The target is transcription factor Spi-C from Percomorphaceae.

Target sequence: GRRLRLFHFLFEMLQDPSMAHCLSWAPAPPGVFSFSSRNKDQVAALWGQRKGNKRPMTYQKMSRALRNYARSGHIFKVKKKLTYQFSRDTLTSLQKGHG

Starting antibody Fv, with heavy and light chains each numbered sequentially: VH: EVQLVQSGAEVKKPGASVKVSCKASGYTLTDDVIHWVRQAPGQGLEWIGYIDPFTRKTTYRRKFQGRVTMTADTSTSTVYMELSSLRSEDTAVYYCARFVYDDGDEEKVYWGQGTLVTVSS VL: DVQVTQSPSSLSASVGDRVTITCRSSQSHLYSDKDNFLSWYLHKPGKAPQLLIYEASKRASGVPDRFSGSGSGTDFTLTISSLQPEDFATYYCQQSYTQLQTFGQGTKVEIK

Backbone model:
Amino acid sequence: GRRLRLFHFLFEMLQDPSMAHCLSWAPAPPGVFSFSSRNKDQVAALWGQRKGNKRPMTYQKMSRALRNYARSGHIFKVKKKLTYQFSRDTLTSLQKGHG
Amino acid sequence: EVQLVQSGAEVKKPGASVKVSCKASGYTLTDDVIHWVRQAPGQGLEWIGYIDPFTRKTTYRRKFQGRVTMTADTSTSTVYMELSSLRSEDTAVYYCARFVYDDGDEEKVYWGQGTLVTVSS
Amino acid sequence: DVQVTQSPSSLSASVGDRVTITCRSSQSHLYSDKDNFLSWYLHKPGKAPQLLIYEASKRASGVPDRFSGSGSGTDFTLTISSLQPEDFATYYCQQSYTQLQTFGQGTKVEIK
Repeated sequence: GRRLRLFHFLFEMLQDPSMAHCLSWAPAPPGVFSFSSRNKDQVAALWGQRKGNKRPMTYQKMSRALRNYARSGHIFKVKKKLTYQFSRDTLTSLQKGHG
Repeated sequence: EVQLVQSGAEVKKPGASVKVSCKASGYTLTDDVIHWVRQAPGQGLEWIGYIDPFTRKTTYRRKFQGRVTMTADTSTSTVYMELSSLRSEDTAVYYCARFVYDDGDEEKVYWGQGTLVTVSS
Repeated sequence: DVQVTQSPSSLSASVGDRVTITCRSSQSHLYSDKDNFLSWYLHKPGKAPQLLIYEASKRASGVPDRFSGSGSGTDFTLTISSLQPEDFATYYCQQSYTQLQTFGQGTKVEIK
């Protein structure tokens, strides 16, 4: 068992059609995704539950974790509200099912 | 307990190569990136580069591009840094470090014990 | 290339003194107008560096409250409010705005 990490969790949610009201892929370029402004805190709450947080996770806290990924090259913030992009290498590795 | 245990000290001649290992325990190697930093005698800390064991992507400081290669072996939970065409100014203590960008609570850095590489002319 | 310059290069101080070290970067460390990816480390000979401050002002776990960081964008400060015997060391700022990282040249804090 691998420790579930936020970028894995987000990829899982993006692959799930039932979560499309919360976050979704952009048509282009590859790996770009956006959160719903209305439903973004639902994603954060689910993430907090999956990692076992004692306090409710907020989008503010989750988004700070997302911005940290720029330092490791996993996910970058796009200059558009609520929008991020997986790096090509990370997206490719996730699509291969590497865990 | 998270640990990064590095290979032992090395003595090399100019022009040779050195390969330093960094074995991780207490966590899954692909969870976080591993950085390499060195300190030459009387000098400050110098960042060399990092490897992401999940994607195998490497990023190197320009000064080291072409002379450094970082690799990861997930089956042994070990990363390696190889530095070629050694010169006397490459004499330094080399550190590996796991950078943990927590889920928004706190950041942590775990360091290996350091490996002295001596390049004698 | 991001350049990071610390000031001063060294200083002499006594136990109990307030110590201030500054770090200036050639580029802003304010990622997406929200996060200052600037850290401070303590380093003693023969030991691995120790993270003190991350994101400009957040204390790492186990770091005493006499250490504080401030600043934003290009100008950052580490303050030690009352220097203790164990604080004589070399201090480094480190930028990690993107995947590339740069350490400042260091500030050696010596006993007077």

All structures and binding effects described here are computed predictions that only experiments could confirm.

## Trial 1: light K58T

Light K58T is predicted to be beneficial and is carried forward. Light Lys58, in CDR-L2, places a positive charge near target Arg64, whereas threonine is uncharged and makes no consistent target contact. Relief of this repulsion probably explains the gain, which comes even though light Ser96 stops packing against target Arg71.

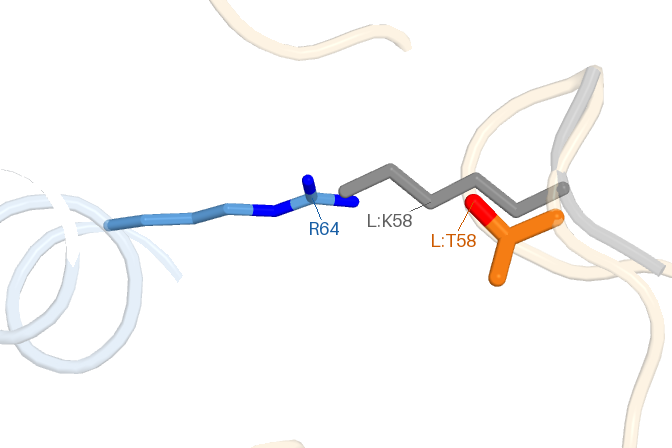
Light K58T near target Arg64, with the old side chain gray, the new one orange and the target blue. These views use one predicted model apiece and draw its polar contacts as dashes; the text goes by what most predictions agree on, which may be fewer bonds.

## Trial 2: heavy F54D + K57S, light Q99R

Heavy F54D + heavy K57S + light Q99R leaves predicted affinity about the same and is not kept. In CDR-H2, heavy Phe54 packs against target Phe7, His8, Ser93 and Leu94, while aspartate only grazes Ser93. Heavy Ser57, however, gains a hydrogen bond to target Asp89, and light Arg99 adds contacts with target Ala70 and Phe76. The gains and losses may cancel.

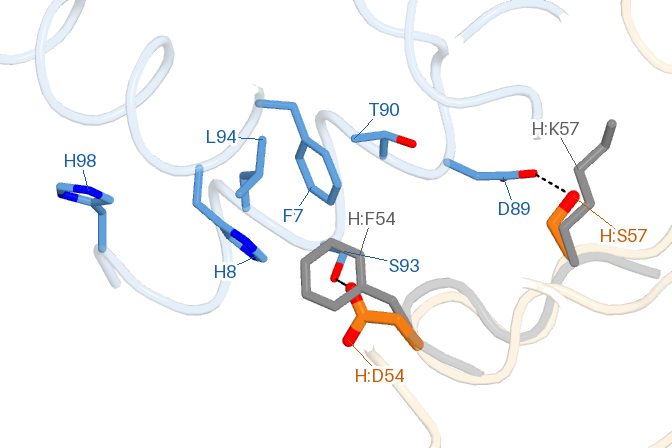
Heavy F54D + K57S with target Phe7, His8, Asp89, Ser93 and Leu94.

## Trial 3: light Y31F

Predicted affinity decreases with light Y31F, so tyrosine stays. Light Tyr31, in CDR-L1, rests against target Arg67, Ala70 and Lys77 and hydrogen-bonds to the Lys77 backbone. Phenylalanine lacks only the hydroxyl, yet maintains none of these contacts, and light Lys34 also loses its packing against target Arg67. The hydroxyl appears to anchor this part of the loop.

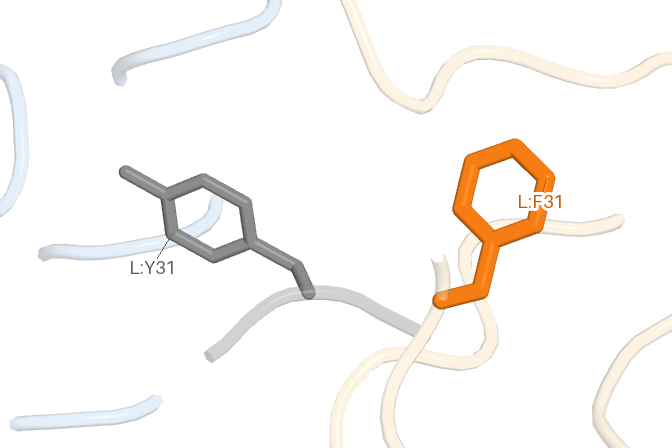
Light Y31F, with the old binder superimposed on the new pose.

## Trial 4: light K34G

Light K34G is predicted to be deleterious and is dropped. Light Lys34, also in CDR-L1, packs against target Arg67 despite their like charges, presumably through its long hydrocarbon segment. Glycine removes this contact and may loosen the loop. New packing between heavy Asp105 and target Lys61 evidently does not compensate.

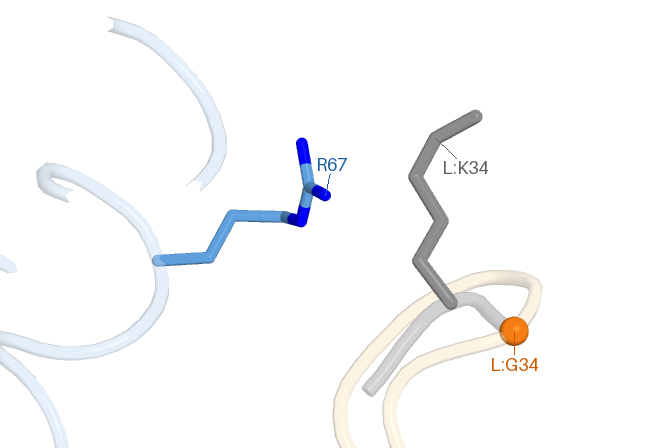
Light K34G beside target Arg67.

## Trial 5: heavy F54D

On its own, heavy F54D decreases predicted affinity and is not kept. The aspartate forms salt bridges with target Arg2 and Arg5 and a hydrogen bond to target His8, but the ring's broad packing disappears. Neighboring contacts rearrange too, with heavy Asp52 replacing heavy Asp32 as a partner of target Arg5. Charge pairing seems a poor exchange for covering this partly hydrophobic patch.

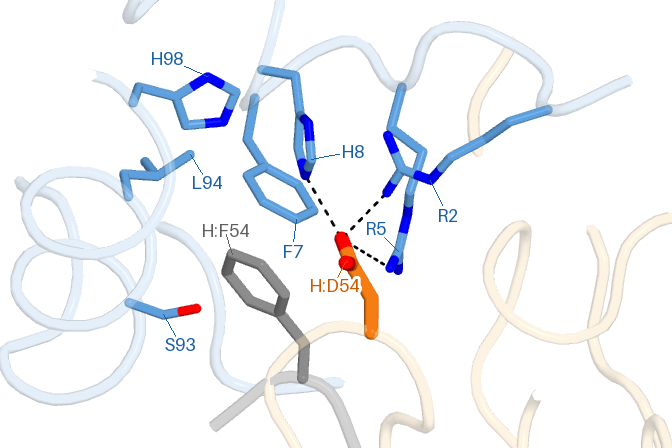
Heavy F54D among target Arg2, Arg5, Phe7, His8, Ser93 and Leu94.

## Trial 6: light Q99R

Light Q99R alone is predicted to be neutral, and glutamine stays. In CDR-L3, arginine preserves glutamine's packing against target Gly73, reaches target Phe76 and forms a backbone-to-backbone hydrogen bond with target Ala70, all without evident benefit. This suggests that heavy K57S helps offset heavy F54D in trial 2, although that substitution is not isolated.

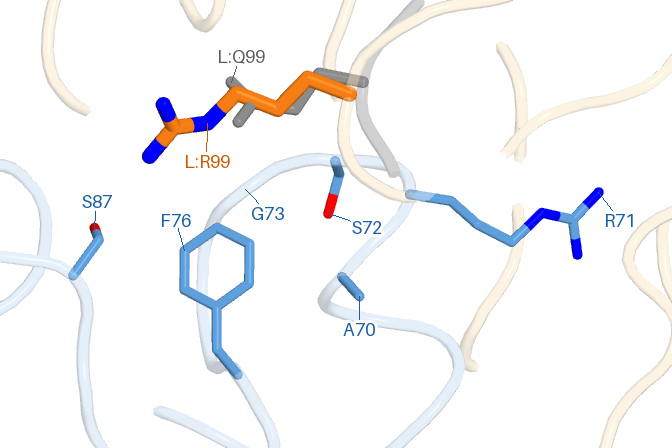
Light Q99R with target Ala70, Gly73 and Phe76.

## Trial 7: heavy D103I

With heavy D103I, predicted affinity is essentially unchanged, and the substitution is set aside. In the best design so far, this CDR-H3 aspartate forms a salt bridge with target Arg5. Isoleucine only brushes target Trp47, Met57 and Ala65, while heavy Asp105 gains packing against target Lys61. The charge at heavy position 103 appears dispensable.

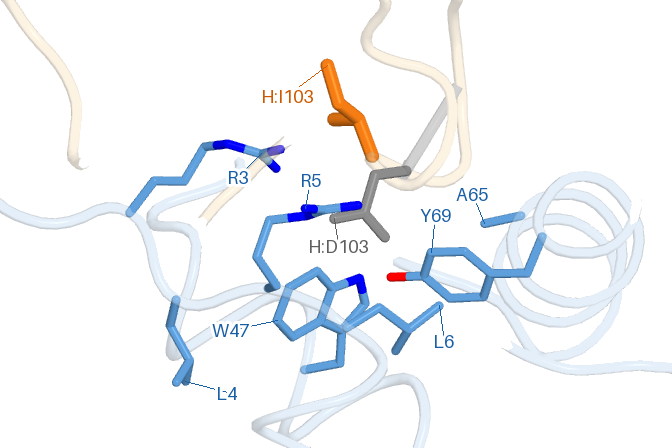
Heavy D103I near target Arg5, Trp47 and Ala65.

## Trial 8: heavy D105S

Heavy D105S is predicted to be neutral and is not adopted. Heavy Asp105, in CDR-H3, pairs with target Lys51, whereas serine finds no lasting partner. Salt bridges often barely repay the cost of removing water from their charges, which may be the case here.

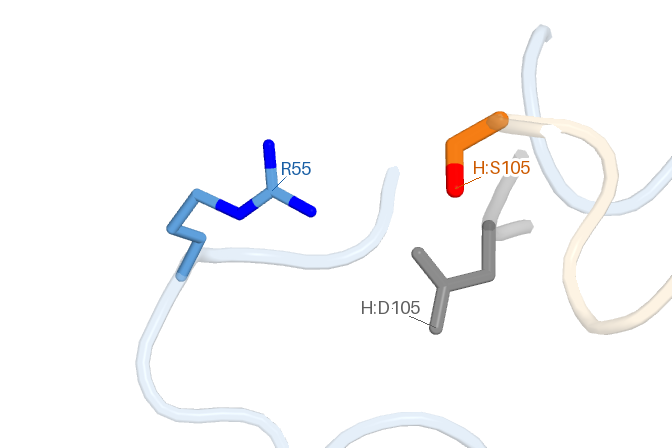
Heavy D105S and target Arg55, with the old binder superimposed on the new pose.

## Trial 9: light F37H

Predicted affinity decreases sharply with light F37H, which is discarded. Light Phe37, in CDR-L1, lies against target Asn68 and Arg71. The variant cannot be placed reliably on the target, so its contacts are unknown. A smaller, more polar ring plausibly offers a poorer surface for the flat amide and guanidinium groups of those target residues.

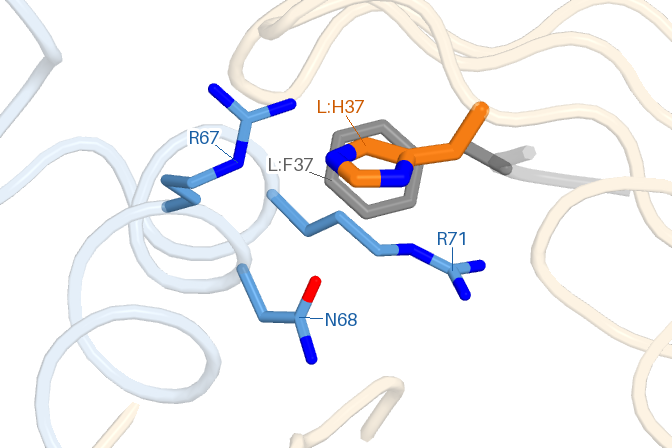
Light F37H with target Arg67, Asn68 and Arg71.

## Trial 10: heavy F54D + Y101D + D103T, light T58K

Heavy F54D + heavy Y101D + heavy D103T + light T58K is predicted to be strongly deleterious and is dropped. No dependable model of the complex emerges. The combination repeats the unfavorable heavy Asp54, reverses trial 1 and removes the CDR-H3 ring of heavy Tyr101, which packs against target Asn68, Arg71 and Ser72. The share due to each substitution cannot be separated.

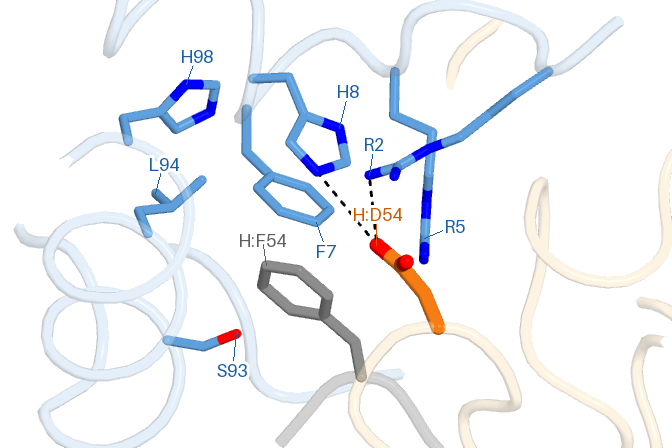
Heavy F54D with target Arg2, Arg5, Phe7, His8, Ser93 and Leu94.

## Trial 11: heavy Y101L + D103T, light T98A

Predicted affinity increases with heavy Y101L + heavy D103T + light T98A, giving a new best design so far. Heavy Leu101 retains packing against target Asn68 and Arg71, though not Ser72, and its backbone hydrogen-bonds to Asn68. Heavy Thr103 trades the salt bridge with target Arg5 for a backbone hydrogen bond to target Lys51. In CDR-L3, light Ala98 gives up only glancing contacts with target Ala70 and Arg71. The new backbone bonds suggest a better-seated CDR-H3, but no single substitution can be credited.

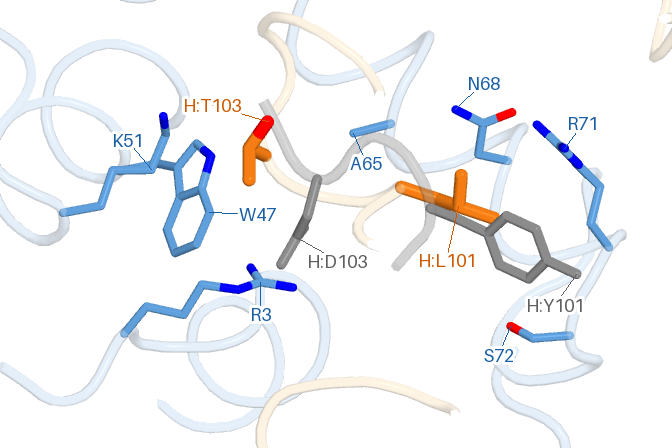
Heavy Y101L + D103T with target Trp47, Lys51, Asn68, Arg71 and Ser72.

## Trial 12: heavy R98D + F99P + L101Y, light H29L

Heavy R98D + heavy F99P + heavy L101Y + light H29L is predicted to be beneficial, and all four substitutions are carried forward. Replacing heavy Arg98 in CDR-H3 removes a positive charge near target Arg3. The restored heavy Tyr101 makes the same contacts as leucine, while heavy Asp98, heavy Pro99 and light Leu29 have no persistent target contact.

Elsewhere, heavy Thr28 and Asp31 in CDR-H1 gain hydrogen bonds to target Gly1 and His8, respectively, although heavy Asp31 loses its bond to target Arg3 and light Gln99 leaves target Gly73. Reduced repulsion and altered loop shape may both contribute.

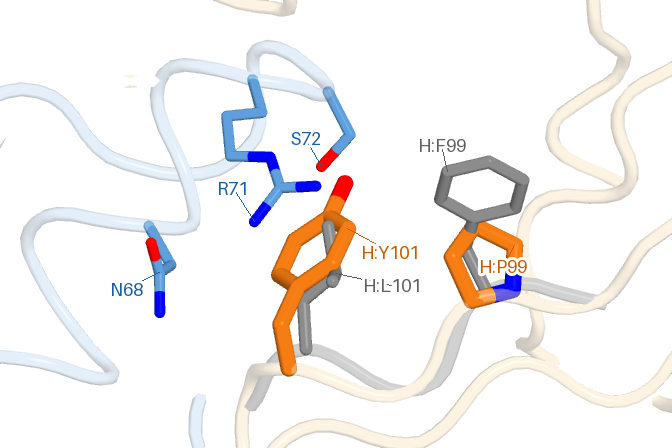
Heavy F99P + L101Y with target Asn68, Arg71 and Ser72.

## Trial 13: heavy Y101D, light K34E + T58K + L100T

Heavy Y101D + light K34E + light T58K + light L100T greatly decreases predicted affinity and is rejected. The binding geometry becomes uncertain, leaving only the former contacts as a guide. Heavy Tyr101 and light Lys34 both pack against the target, light Leu100 does not, and light Lys58 may again repel target Arg64. Heavy Y101D and light T58K also occur in trial 10, which casts suspicion on both without isolating either.

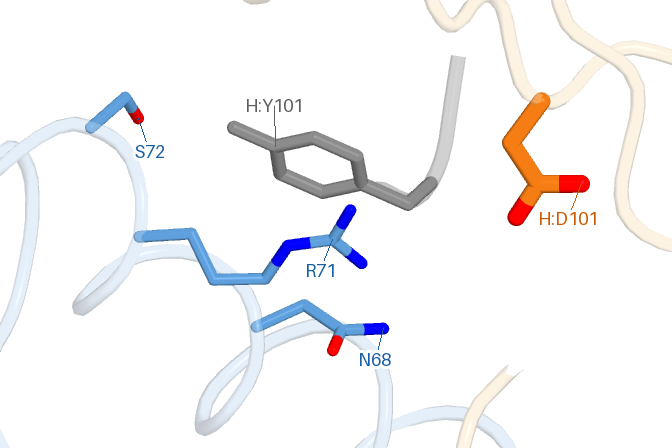
Heavy Y101D overlaid on the earlier pose, beside target Asn68, Arg71 and Ser72.

## Trial 14: light K34G

In the current background, light K34G is predicted to be strongly deleterious, so lysine remains. The side chain that packs against target Arg67 is again removed, and this time no credible binding mode is found. The penalty is larger than in trial 4, a difference the contacts do not explain.

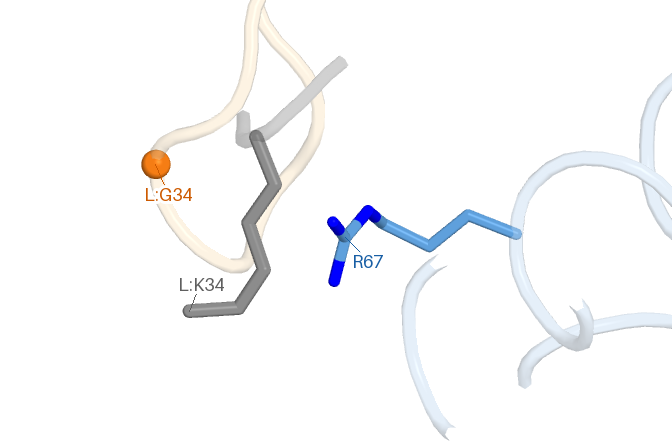
Light K34G next to target Arg67.

## Trial 15: heavy T30D + F54L, light K34H + S96D

Predicted affinity decreases steeply with heavy T30D + heavy F54L + light K34H + light S96D, and none is kept. All four replace interface residues. Heavy Thr30 hydrogen-bonds to target Arg2, heavy Phe54 covers the patch around target Phe7, light Lys34 lies against target Arg67, and light Ser96 hydrogen-bonds to target Arg71. Although the aspartates might seem suited to those arginines, the variant yields no trustworthy structure, and the cause remains unresolved.

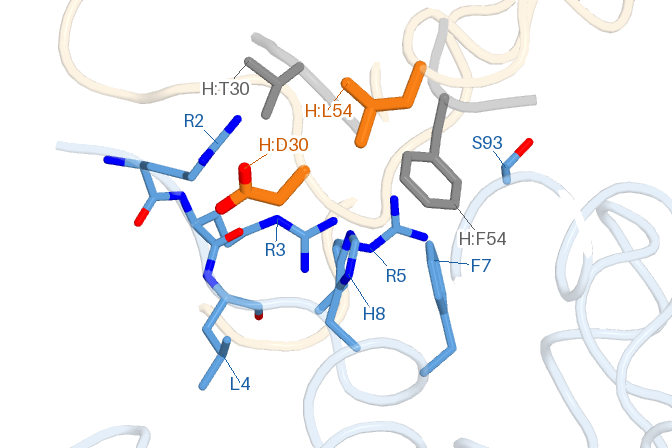
Heavy T30D + F54L overlaid on the earlier pose, near target Arg2, Arg5, Phe7, His8 and Ser93.

## What the predictions favor

The best design overall comes from trial 12, with a predicted affinity far above that of the start and a confidently modelled interface. It carries heavy R98D + F99P + D103T and light H29L + K58T + T98A.

Final sequence: VH: EVQLVQSGAEVKKPGASVKVSCKASGYTLTDDVIHWVRQAPGQGLEWIGYIDPFTRKTTYRRKFQGRVTMTADTSTSTVYMELSSLRSEDTAVYYCADPVYDTGDEEKVYWGQGTLVTVSS VL: DVQVTQSPSSLSASVGDRVTITCRSSQSLLYSDKDNFLSWYLHKPGKAPQLLIYEASTRASGVPDRFSGSGSGTDFTLTISSLQPEDFATYYCQQSYAQLQTFGQGTKVEIK

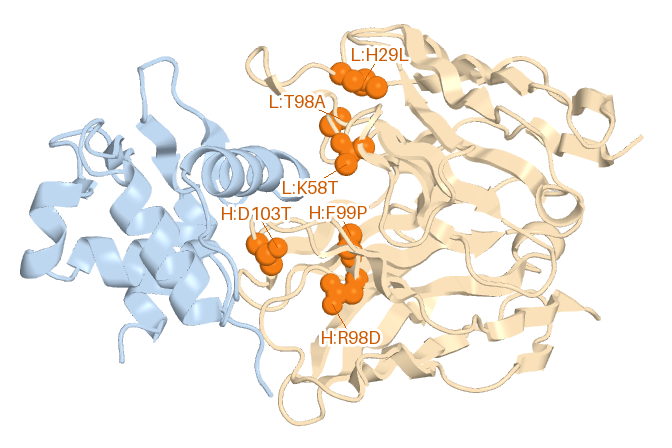
The final complex, with the target pale blue, the binder pale orange and side chains that differ from the start as orange spheres.

Spi-C presents an arginine-rich surface, and the predictions favor a binder that packs closely against it. CDR-L1 does best with tyrosine at light 31 to bond with the target Lys77 backbone, lysine at light 34 against target Arg67, and phenylalanine at light 37 against target Asn68 and Arg71. Heavy 54 favors phenylalanine over target Phe7, His8, Ser93 and Leu94, while heavy 101 accommodates a bulky tyrosine or leucine.

Around these positions, heavy Asp32, Asp102 and Glu107 and light Asp35 form modelled salt bridges with target arginines, though no trial tests them. The acidic side chains at heavy 103 and 105 each appear optional.

The predictions disfavor a positive charge that approaches a target arginine without packing against it, as at light 58 and possibly heavy 98. They also disfavor removing the hydroxyl at light 31 or the side chain at light 34, and replacing the rings at heavy 54 and light 37 with charged or more polar groups, even where new salt bridges result.